Biochemist: The target is the bacterial exodeoxyribonuclease 7 small subunit: MKFEDGLKKLENIVKTLDDGKIPLDEALNLFKEGLALTKELSKRLDEIEKKVEILIKKEDDVIEKKPFLQEE

The starting antibody Fv, numbered sequentially along its heavy (H:) and light (L:) chains, is: VH: EVKLVESGGGLVQPGGSRKLSCAASGFTFSDYDMAWVRQAPGKGPEWVAFILGTGILTYYADTVTGRFTISRENAKNTLYLEMSSLRSEDTAMYYCARVLDAPSLSTEFDYWGQGTSVTVSS VL: DVVMTQTPLSLPVSLGDQASISCRSSQSLVLSDGDTSLHWYLQKPGQSPKLLIYKASNRFSGVPDRFSGSGSGTDFTLKISRVEAEDLGVYFCSQGFLYKATFGGGTKLEIK

Co-folded model of the target and the binder:
């Protein structure tokens, strides 16, 4: 599953839990599934961050430096 | 090519036990949730059991809870259904089914095996 | 519990005819994400079911464009624009949410 599809699935899990229309035992299992998905997506983000840090170091070696996560 | 092949069916007496197997190929087995769906003669399909791709959660229809156990061996690309305390109502064709992988919480089965027949008769 | 009701039970047609099969659910099938959890399967004689349409209107891979699904909420229709011999069999609608699925009783498409 692509990262963006995983985020959409996590959003759908949260919306379903927030609606409060499913039985409690089903909600607990869905919450457990959501936690597992959250851990997997966080792991993929850490891997992406490591790749970006490597690219920034290579750019420093070429004398140009730009912050990666610079936002307005 | 996605392929699902069930085996292990046959004739069994009431109260007996049976273990079904489903060999999967043509896809990354551990990425997909899987299910068993049965179909009694002349009737529509009935969902029986469901297992997550990781195997951490399993779910059962009320008609089989406490009697059937779904499991999987991801290293062997194999899905299982252990059936015990079999009744005449369990007589059906048993299908291994793959759950469509999508971000929605909808459950649909994109590929089915050919089925294995279980007949519970004295 | 979701009840799925299909009509008609049997639909005799001539080859080349348009066919229309109805499915009604006892409750709305619209999920929190806005998708509709209704699916259509075809079971040809002696075969296992095959997915045709998922989420009300999406054709599964390899399904001819003469098949189309429509509907909303609780009322759904499968249409076949020009019936071919390979289309004969029993059609099932299904709803599915999380880990459960419920199927309709089926509609047999057969030659007059």
């Amino acid at each position: 599953m692509k990262f963006e599809d995983g985020l959409k699935k996590l959003e759908n899990i949260v919306k379903t839990l927030d609606d409060g229309k499913i039985p409690l035992d089903e909600a607990l299992n869905l919450f457990k599934e959501g936690l597992a998905l959250t851990k997997e997506l966080s792991k993929r983000l850490d891997e992406i961050e490591k790749k970006v840090e490597i690219l920034i170091k290579k750019e420093d070696d070429v004398i140009e430096k730009k912050p990666f996560l610079q936002e307005e | 090519e996605v392929k699902l092949v069930e085996s292990g069916g046959g004739l069994v007496q009431p109260g007996g036990s049976r273990k079904l197997s489903c060999a999967a190929s043509g896809f990354t087995f551990s990425d997909y949730d899987m299910a068993w769906v049965r179909q009694a003669p002349g009737k529509g399909p009935e969902w029986v059991a469901f297992i997550l791709g990781t195997g951490i959660l399993t779910y059962y229809a009320d008609t089989v809870t406490g009697r059937f156990t779904i499991s999987r061996e991801n290293a062997k690309n194999t899905l299982y259904l252990e059936m015990s305390s079999l009744r005449s109502e369990d007589t059906a064709m048993y299908y291994c089914a793959r759950v469509l992988d999508a971000p929605s919480l909808s459950t649909e089965f994109d590929y089915w095996g050919q089925g294995t027949s279980v007949t519970v008769s004295s | 519990d979701v009840v799925m009701t299909q009509t008609p039970l049997s639909l005799p047609v001539s080859l080349g005819d348009q066919a229309s099969i109805s499915c009604r659910s006892s409750q709305s099938l619209v999920l929190s994400d806005g998708d509709t959890s209704l699916h259509w399967y075809l079971q040809k004689p002696g075969q296992s079911p095959k997915l045709l349409i998922y989420k009300a209107s999406n054709r599964f891979s390899g399904v001819p464009d003469r098949f189309s699904g429509s509907g909303s909420g609780t009322d759904f229709t499968l249409k076949i624009s020009r019936v071919e011999a390979e289309d004969l069999g029993v059609y099932f609608c299904s709803q599915g949410f999380l880990y459960k699925a419920t199927f309709g009783g089926g509609t047999k498409l057969e030659i007059k």

Structural biologist: Every structure and outcome here is a computed prediction, with no laboratory measurement behind it.

Biochemist: What does H:Phe50Arg do in CDR-H2?

Structural biologist: This mutant is predicted to bind better and becomes the working design. The phenylalanine has no stable contact, and the arginine lies near target Lys9, a like charge, so its own contacts don't explain the gain. The benefit may be indirect: H:Tyr59 gains a hydrogen bond to target Glu33, while H:Asp101 and L:Leu98 settle against target Met1 and Ile22, respectively.

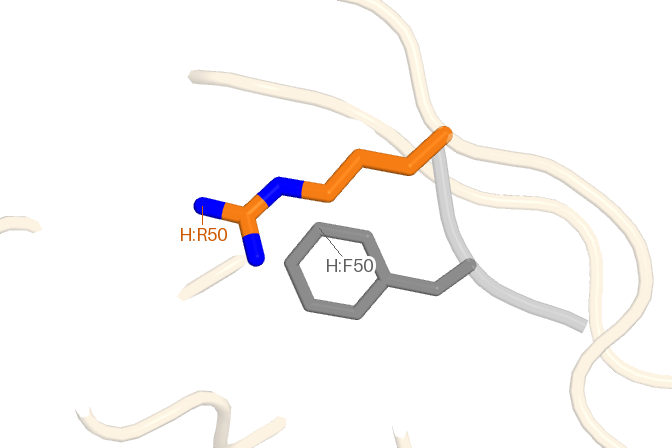
H:Phe50Arg, with the old side chain gray and the new one orange; target residues, blue in close-ups, are too distant to appear here. Each close-up shows one of several predicted models, with close polar atoms joined by dashes; the text counts only contacts that most of the models share.

Biochemist: How about H:Ala102Asn in CDR-H3 with L:Leu98Gln in CDR-L3?

Structural biologist: The pair is predicted to bind worse and is dropped. Either residue at H:102 only grazes target Met1 and Lys9. L:Leu98 rests against target Ile22, whereas glutamine merely brushes it, Thr16 and Glu26. Weakening that hydrophobic contact may be the cost, though the two mutations aren't separated.

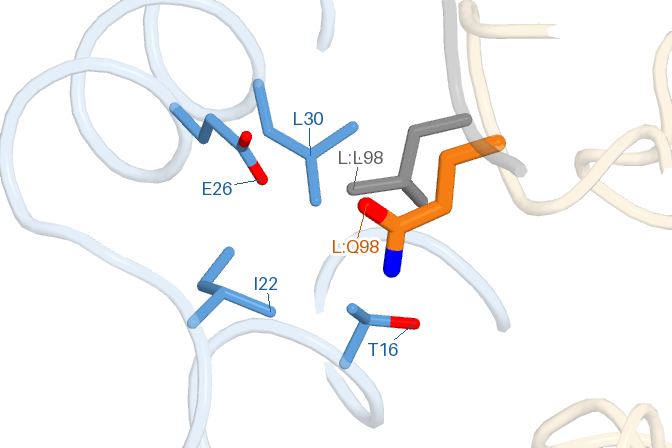
L:Leu98Gln with target Thr16, Ile22, Glu26 and Leu30.

Biochemist: And H:Tyr59Lys in CDR-H2 with H:Ser104Asp in CDR-H3?

Structural biologist: Predicted binding is far worse, so the working design stands. H:Tyr59 lies against target Asn29 and hydrogen-bonds to Glu33, while H:Ser104 skims target Asn12. Lysine might seem a good partner for glutamate, but the mutant can't be placed reliably on the target, leaving its contacts unknown.

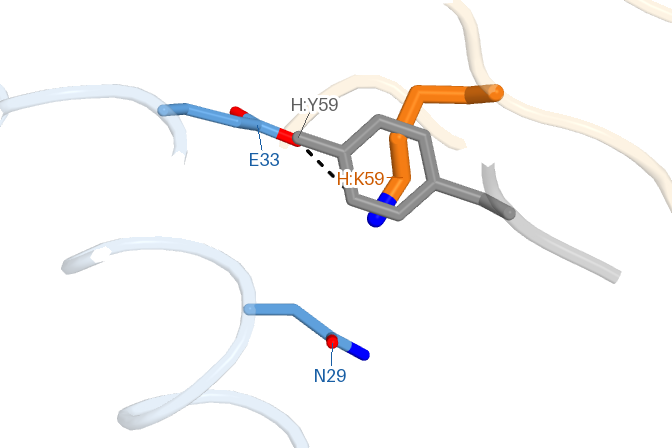
H:Tyr59Lys with target Asn29 and Glu33.

Biochemist: What happens with H:Leu105Gly in CDR-H3 and L:Lys100Arg in CDR-L3?

Structural biologist: This mutant is predicted to bind far worse and is set aside. H:Leu105 nestles against target Lys9, Asn12 and Ile13, and L:Lys100 forms a salt bridge with target Glu26. Arginine keeps the charge while glycine removes the side chain, so I suspect lost packing, but there is no dependable model of the mutant complex to check.

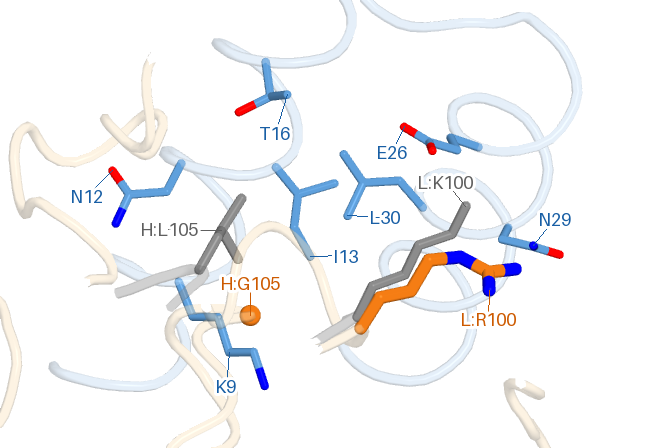
H:Leu105Gly and L:Lys100Arg laid onto the earlier design's pose, with target residues including Lys9, Asn12, Ile13 and Glu26.

Biochemist: What about H:Thr107Arg with L:Tyr99Thr, in those same loops?

Structural biologist: Together they are predicted to bind better, and both join H:Phe50Arg in the working design. H:Thr107 has no lasting contact, but arginine reaches target Glu33 to form a salt bridge. H:Arg50 now pairs with that glutamate too and is no longer close to target Lys9. L:Tyr99 leans on target Glu26 and Asn29, hydrogen-bonding to the latter. The smaller threonine still bonds to Asn29 and adds side-chain and backbone hydrogen bonds to Glu26. Either mutation, or both, could supply the gain.

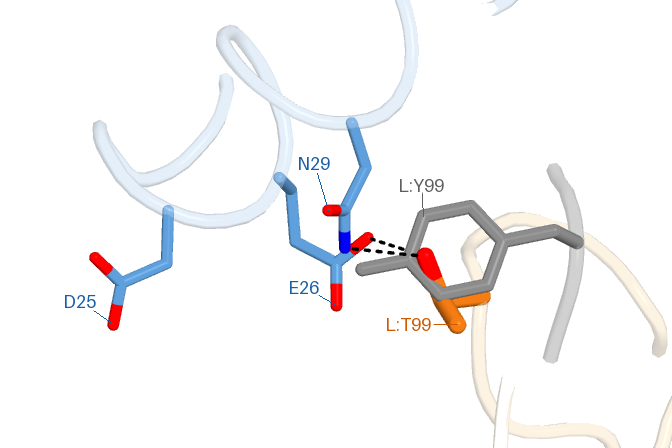
L:Tyr99Thr with target Asp25, Glu26 and Asn29.

Biochemist: How does H:Tyr59His fare alongside L:Asp33Tyr in CDR-L1?

Structural biologist: Predicted binding is about the same, and neither is kept. Like tyrosine, histidine offers a polar ring that sits against target Asn29 and Glu33 and hydrogen-bonds to the glutamate. L:Tyr33 still touches target Asn12 but lacks the aspartate's hydrogen bond, suggesting that bond is dispensable or compensated.

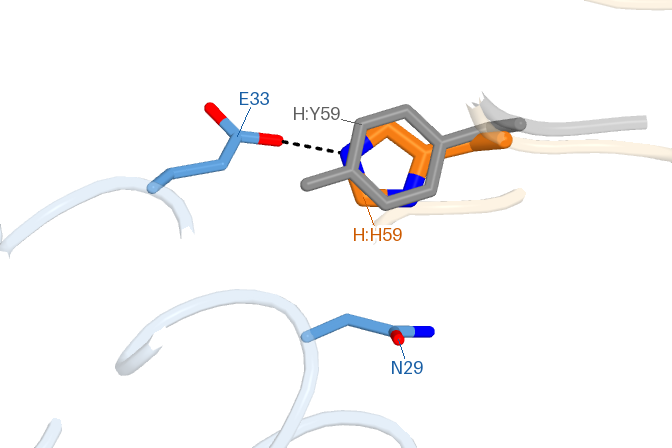
H:Tyr59His with target Asn29 and Glu33.

Biochemist: And H:Asp31Gly in CDR-H1?

Structural biologist: The prediction hardly moves, so aspartate stays. It hydrogen-bonds to the backbone of target Met1, which glycine scarcely reaches. A bond to a potentially mobile chain end may be worth little.

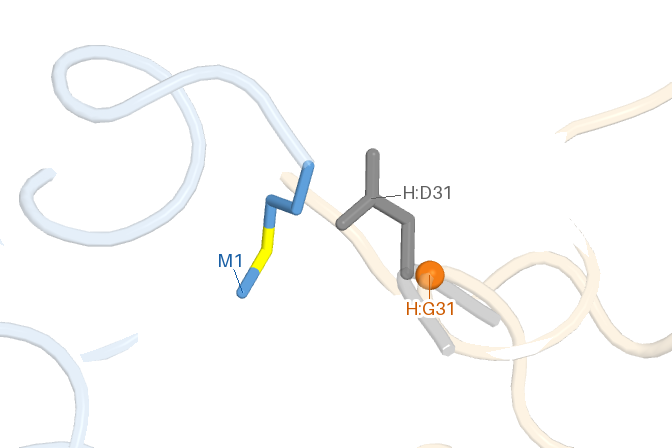
H:Asp31Gly with target Met1.

Biochemist: What comes of H:Pro103Ser in CDR-H3?

Structural biologist: It is predicted to bind worse, and proline remains. Proline fits against target Asp5 and Lys8, with a backbone hydrogen bond to Asn12. Serine keeps the Asp5 contact, loses Lys8 and instead bonds backbone to backbone with target Lys9. The proline ring probably provides both packing and a suitable loop shape.

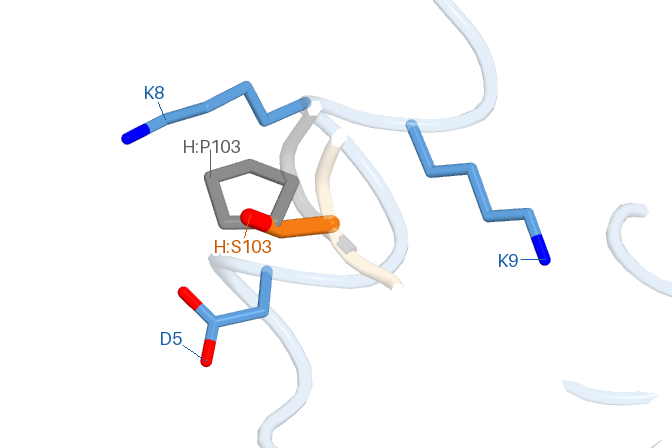
H:Pro103Ser with target Asp5, Lys8 and Lys9.

Biochemist: What if H:Arg50Phe restores the starting residue?

Structural biologist: The reversion is predicted to bind worse, so arginine is retained. Phenylalanine gives up the salt bridge to target Glu33 without a stable contact in return, and the bridge between H:Asp101 and target Lys9 also disappears. Arginine is favored in both backgrounds, perhaps because it helps organize the surrounding polar contacts.

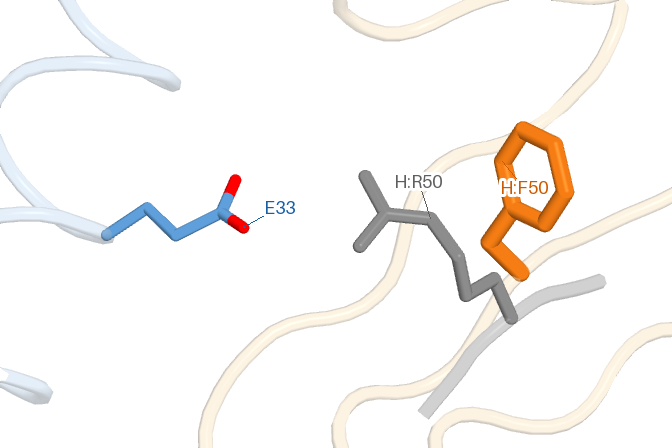
H:Arg50Phe with target Glu33.

Biochemist: How about H:Pro103Leu with L:Ser32Gln in CDR-L1?

Structural biologist: Far worse binding is predicted, and neither carries forward. Leucine touches target Met1 and Asp5 but loses proline's contacts with Lys8 and Asn12. L:Ser32 hydrogen-bonds to target Thr16 and the Asn12 backbone; the longer glutamine lies along Lys15, Thr16 and Asp19 with neither bond. Both mutations plausibly loosen the hold around Asn12.

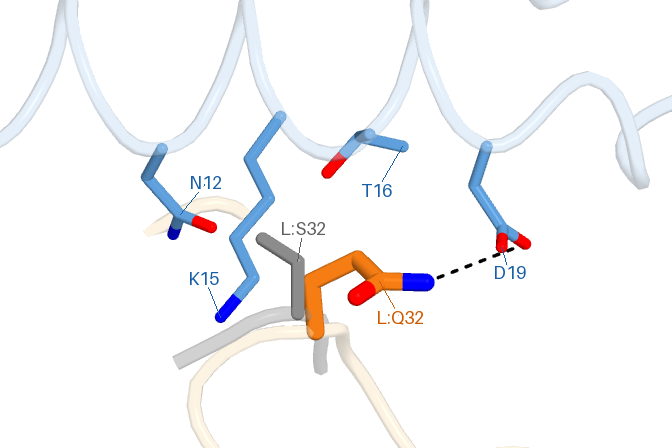
L:Ser32Gln with target Asn12, Lys15, Thr16 and Asp19.

Biochemist: What does H:Asp101Pro do in CDR-H3?

Structural biologist: It is predicted to bind far worse and is discarded. Aspartate forms a salt bridge with target Lys9, despite sitting near the similarly charged Glu33. Proline makes no consistent contact, and neighboring H:Ala102 comes away from target Met1 and Lys9. Besides removing the charge, proline may distort the loop.

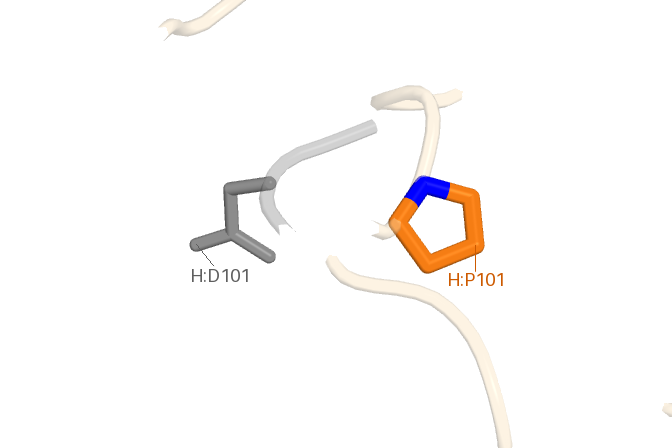
H:Asp101Pro with the old binder laid onto the new pose and no target residue near enough to draw.

Biochemist: And H:Asp101Glu with H:Ala102Trp?

Structural biologist: That combination is predicted to bind worse, leaving the working design unchanged. Glutamate preserves the bridge to target Lys9, and tryptophan adds target Asp5 to alanine's contacts with Met1 and Lys9. However, H:Pro103 loses target Asp5 and L:Leu98 loses target Ile22, so the extra bulk may displace useful packing.

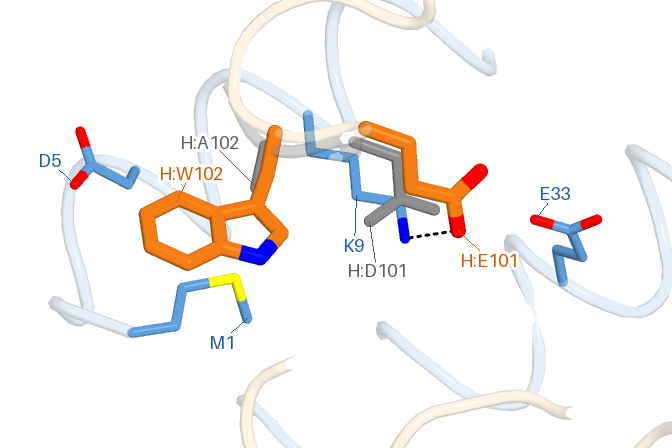
H:Ala102Trp and H:Asp101Glu with target Met1, Asp5, Lys9 and Glu33.

Biochemist: What about H:Leu52Val in CDR-H2?

Structural biologist: It is predicted to bind about equally well, and leucine stays. The shorter valine loses leucine's contact with target Glu33, which suggests that this nonpolar contact contributes little.

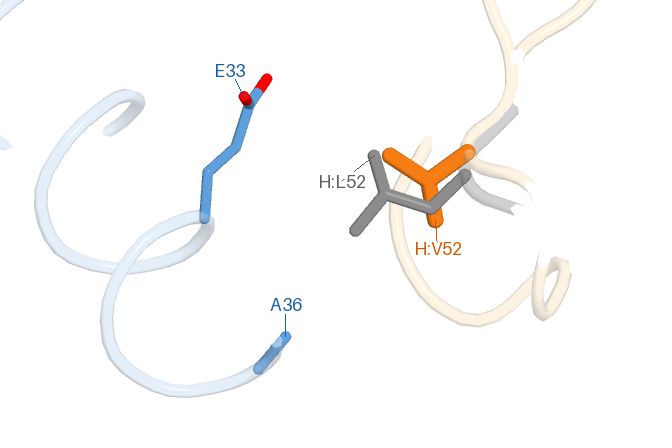
H:Leu52Val with target Glu33 and Ala36.

Biochemist: How does H:Ser104Gly with L:Thr99Phe turn out?

Structural biologist: The mutant is predicted to bind far worse and isn't adopted. Serine at H:104 grazes target Asn12, and glycine grazes both it and Lys9. Phenylalanine covers target Glu26 and Asn29 but lacks a hydroxyl and makes none of threonine's hydrogen bonds. H:Asp101 also loses its salt bridge. Lost polar bonds, a floppier CDR-H3, or both could be responsible.

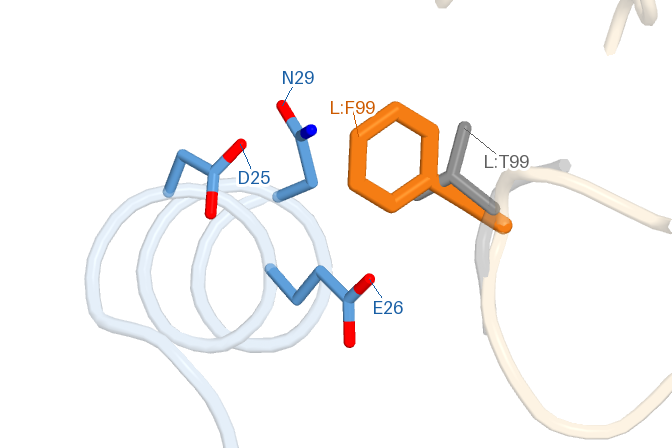
L:Thr99Phe with target Asp25, Glu26 and Asn29.

Biochemist: And H:Tyr59Thr with H:Asp101Leu?

Structural biologist: Worse binding is predicted, so both are left out. Threonine only brushes target Asn29 and loses tyrosine's hold on Glu33. Leucine trades the salt bridge with target Lys9 for contact with Met1. New packing elsewhere apparently can't make up for those polar interactions.

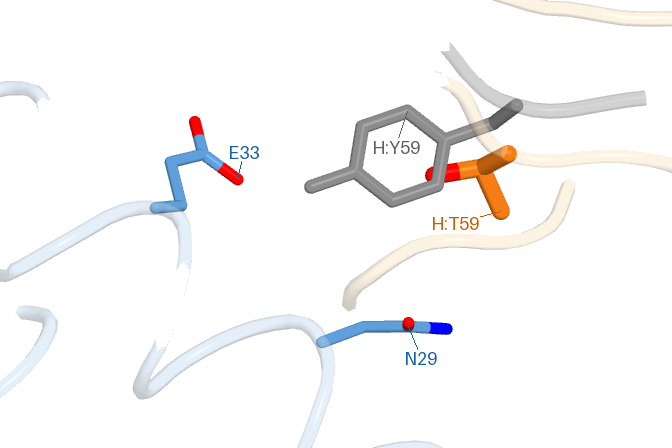
H:Tyr59Thr with target Asn29 and Glu33.

Biochemist: What happens with H:Pro103Tyr and L:Leu98His?

Structural biologist: This pair is predicted to bind far worse and is also dropped. Tyrosine lies against target Asp5 and Lys9, without proline's Lys8 contact or backbone bond to Asn12. Histidine keeps leucine's contact with target Glu26 but exchanges Ile22 for Pro23. Both changes echo earlier losses at these positions, though their shares can't be separated.

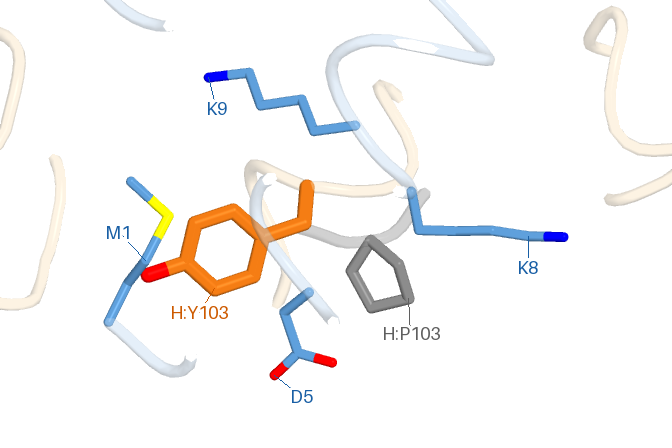
H:Pro103Tyr with target Met1, Asp5, Lys8 and Lys9.

Biochemist: Which design comes out best overall?

Structural biologist: The one carrying H:Phe50Arg, H:Thr107Arg and L:Tyr99Thr. It is predicted to bind far better than the start, with moderate confidence in the modelled interface. Its sequence is: VH: EVKLVESGGGLVQPGGSRKLSCAASGFTFSDYDMAWVRQAPGKGPEWVARILGTGILTYYADTVTGRFTISRENAKNTLYLEMSSLRSEDTAMYYCARVLDAPSLSREFDYWGQGTSVTVSS VL: DVVMTQTPLSLPVSLGDQASISCRSSQSLVLSDGDTSLHWYLQKPGQSPKLLIYKASNRFSGVPDRFSGSGSGTDFTLKISRVEAEDLGVYFCSQGFLTKATFGGGTKLEIK

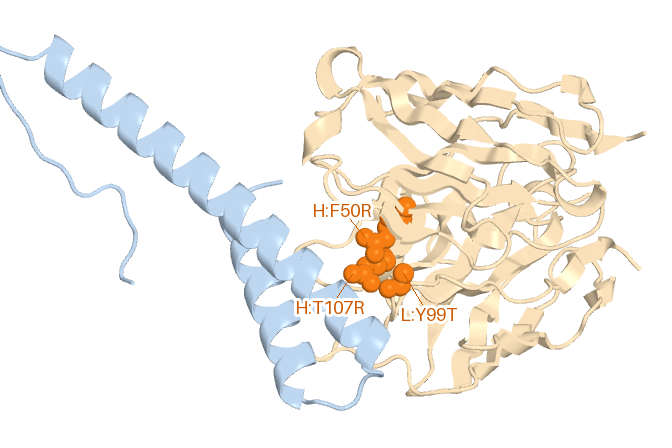
The whole final complex, with the target pale blue, the binder pale orange and side chains that differ from the start as orange spheres.

Biochemist: So what does this target want from a binder?

Structural biologist: The predictions favor matched charges: arginines at H:50 and H:107 for target Glu33, and aspartate at H:101 for target Lys9. They also favor proline at H:103, against target Asp5 and Lys8. Single mutations support H:50, H:101 and H:103.

Paired mutations point less firmly to small hydroxyl side chains at L:99, for target Glu26 and Asn29, and at L:32, for target Asn12 and Thr16. They also suggest a hydrogen-bonding ring at H:59, and leucines at H:105 and L:98 against target Ile13 and Ile22, respectively.

H:31 and H:52 tolerate the smaller residues tried. Elsewhere, the predictions argue against trading hydrogen bonds or salt bridges for bulk, making L:98 polar, or reshaping CDR-H3 with glycine, a new proline or large aromatic side chains.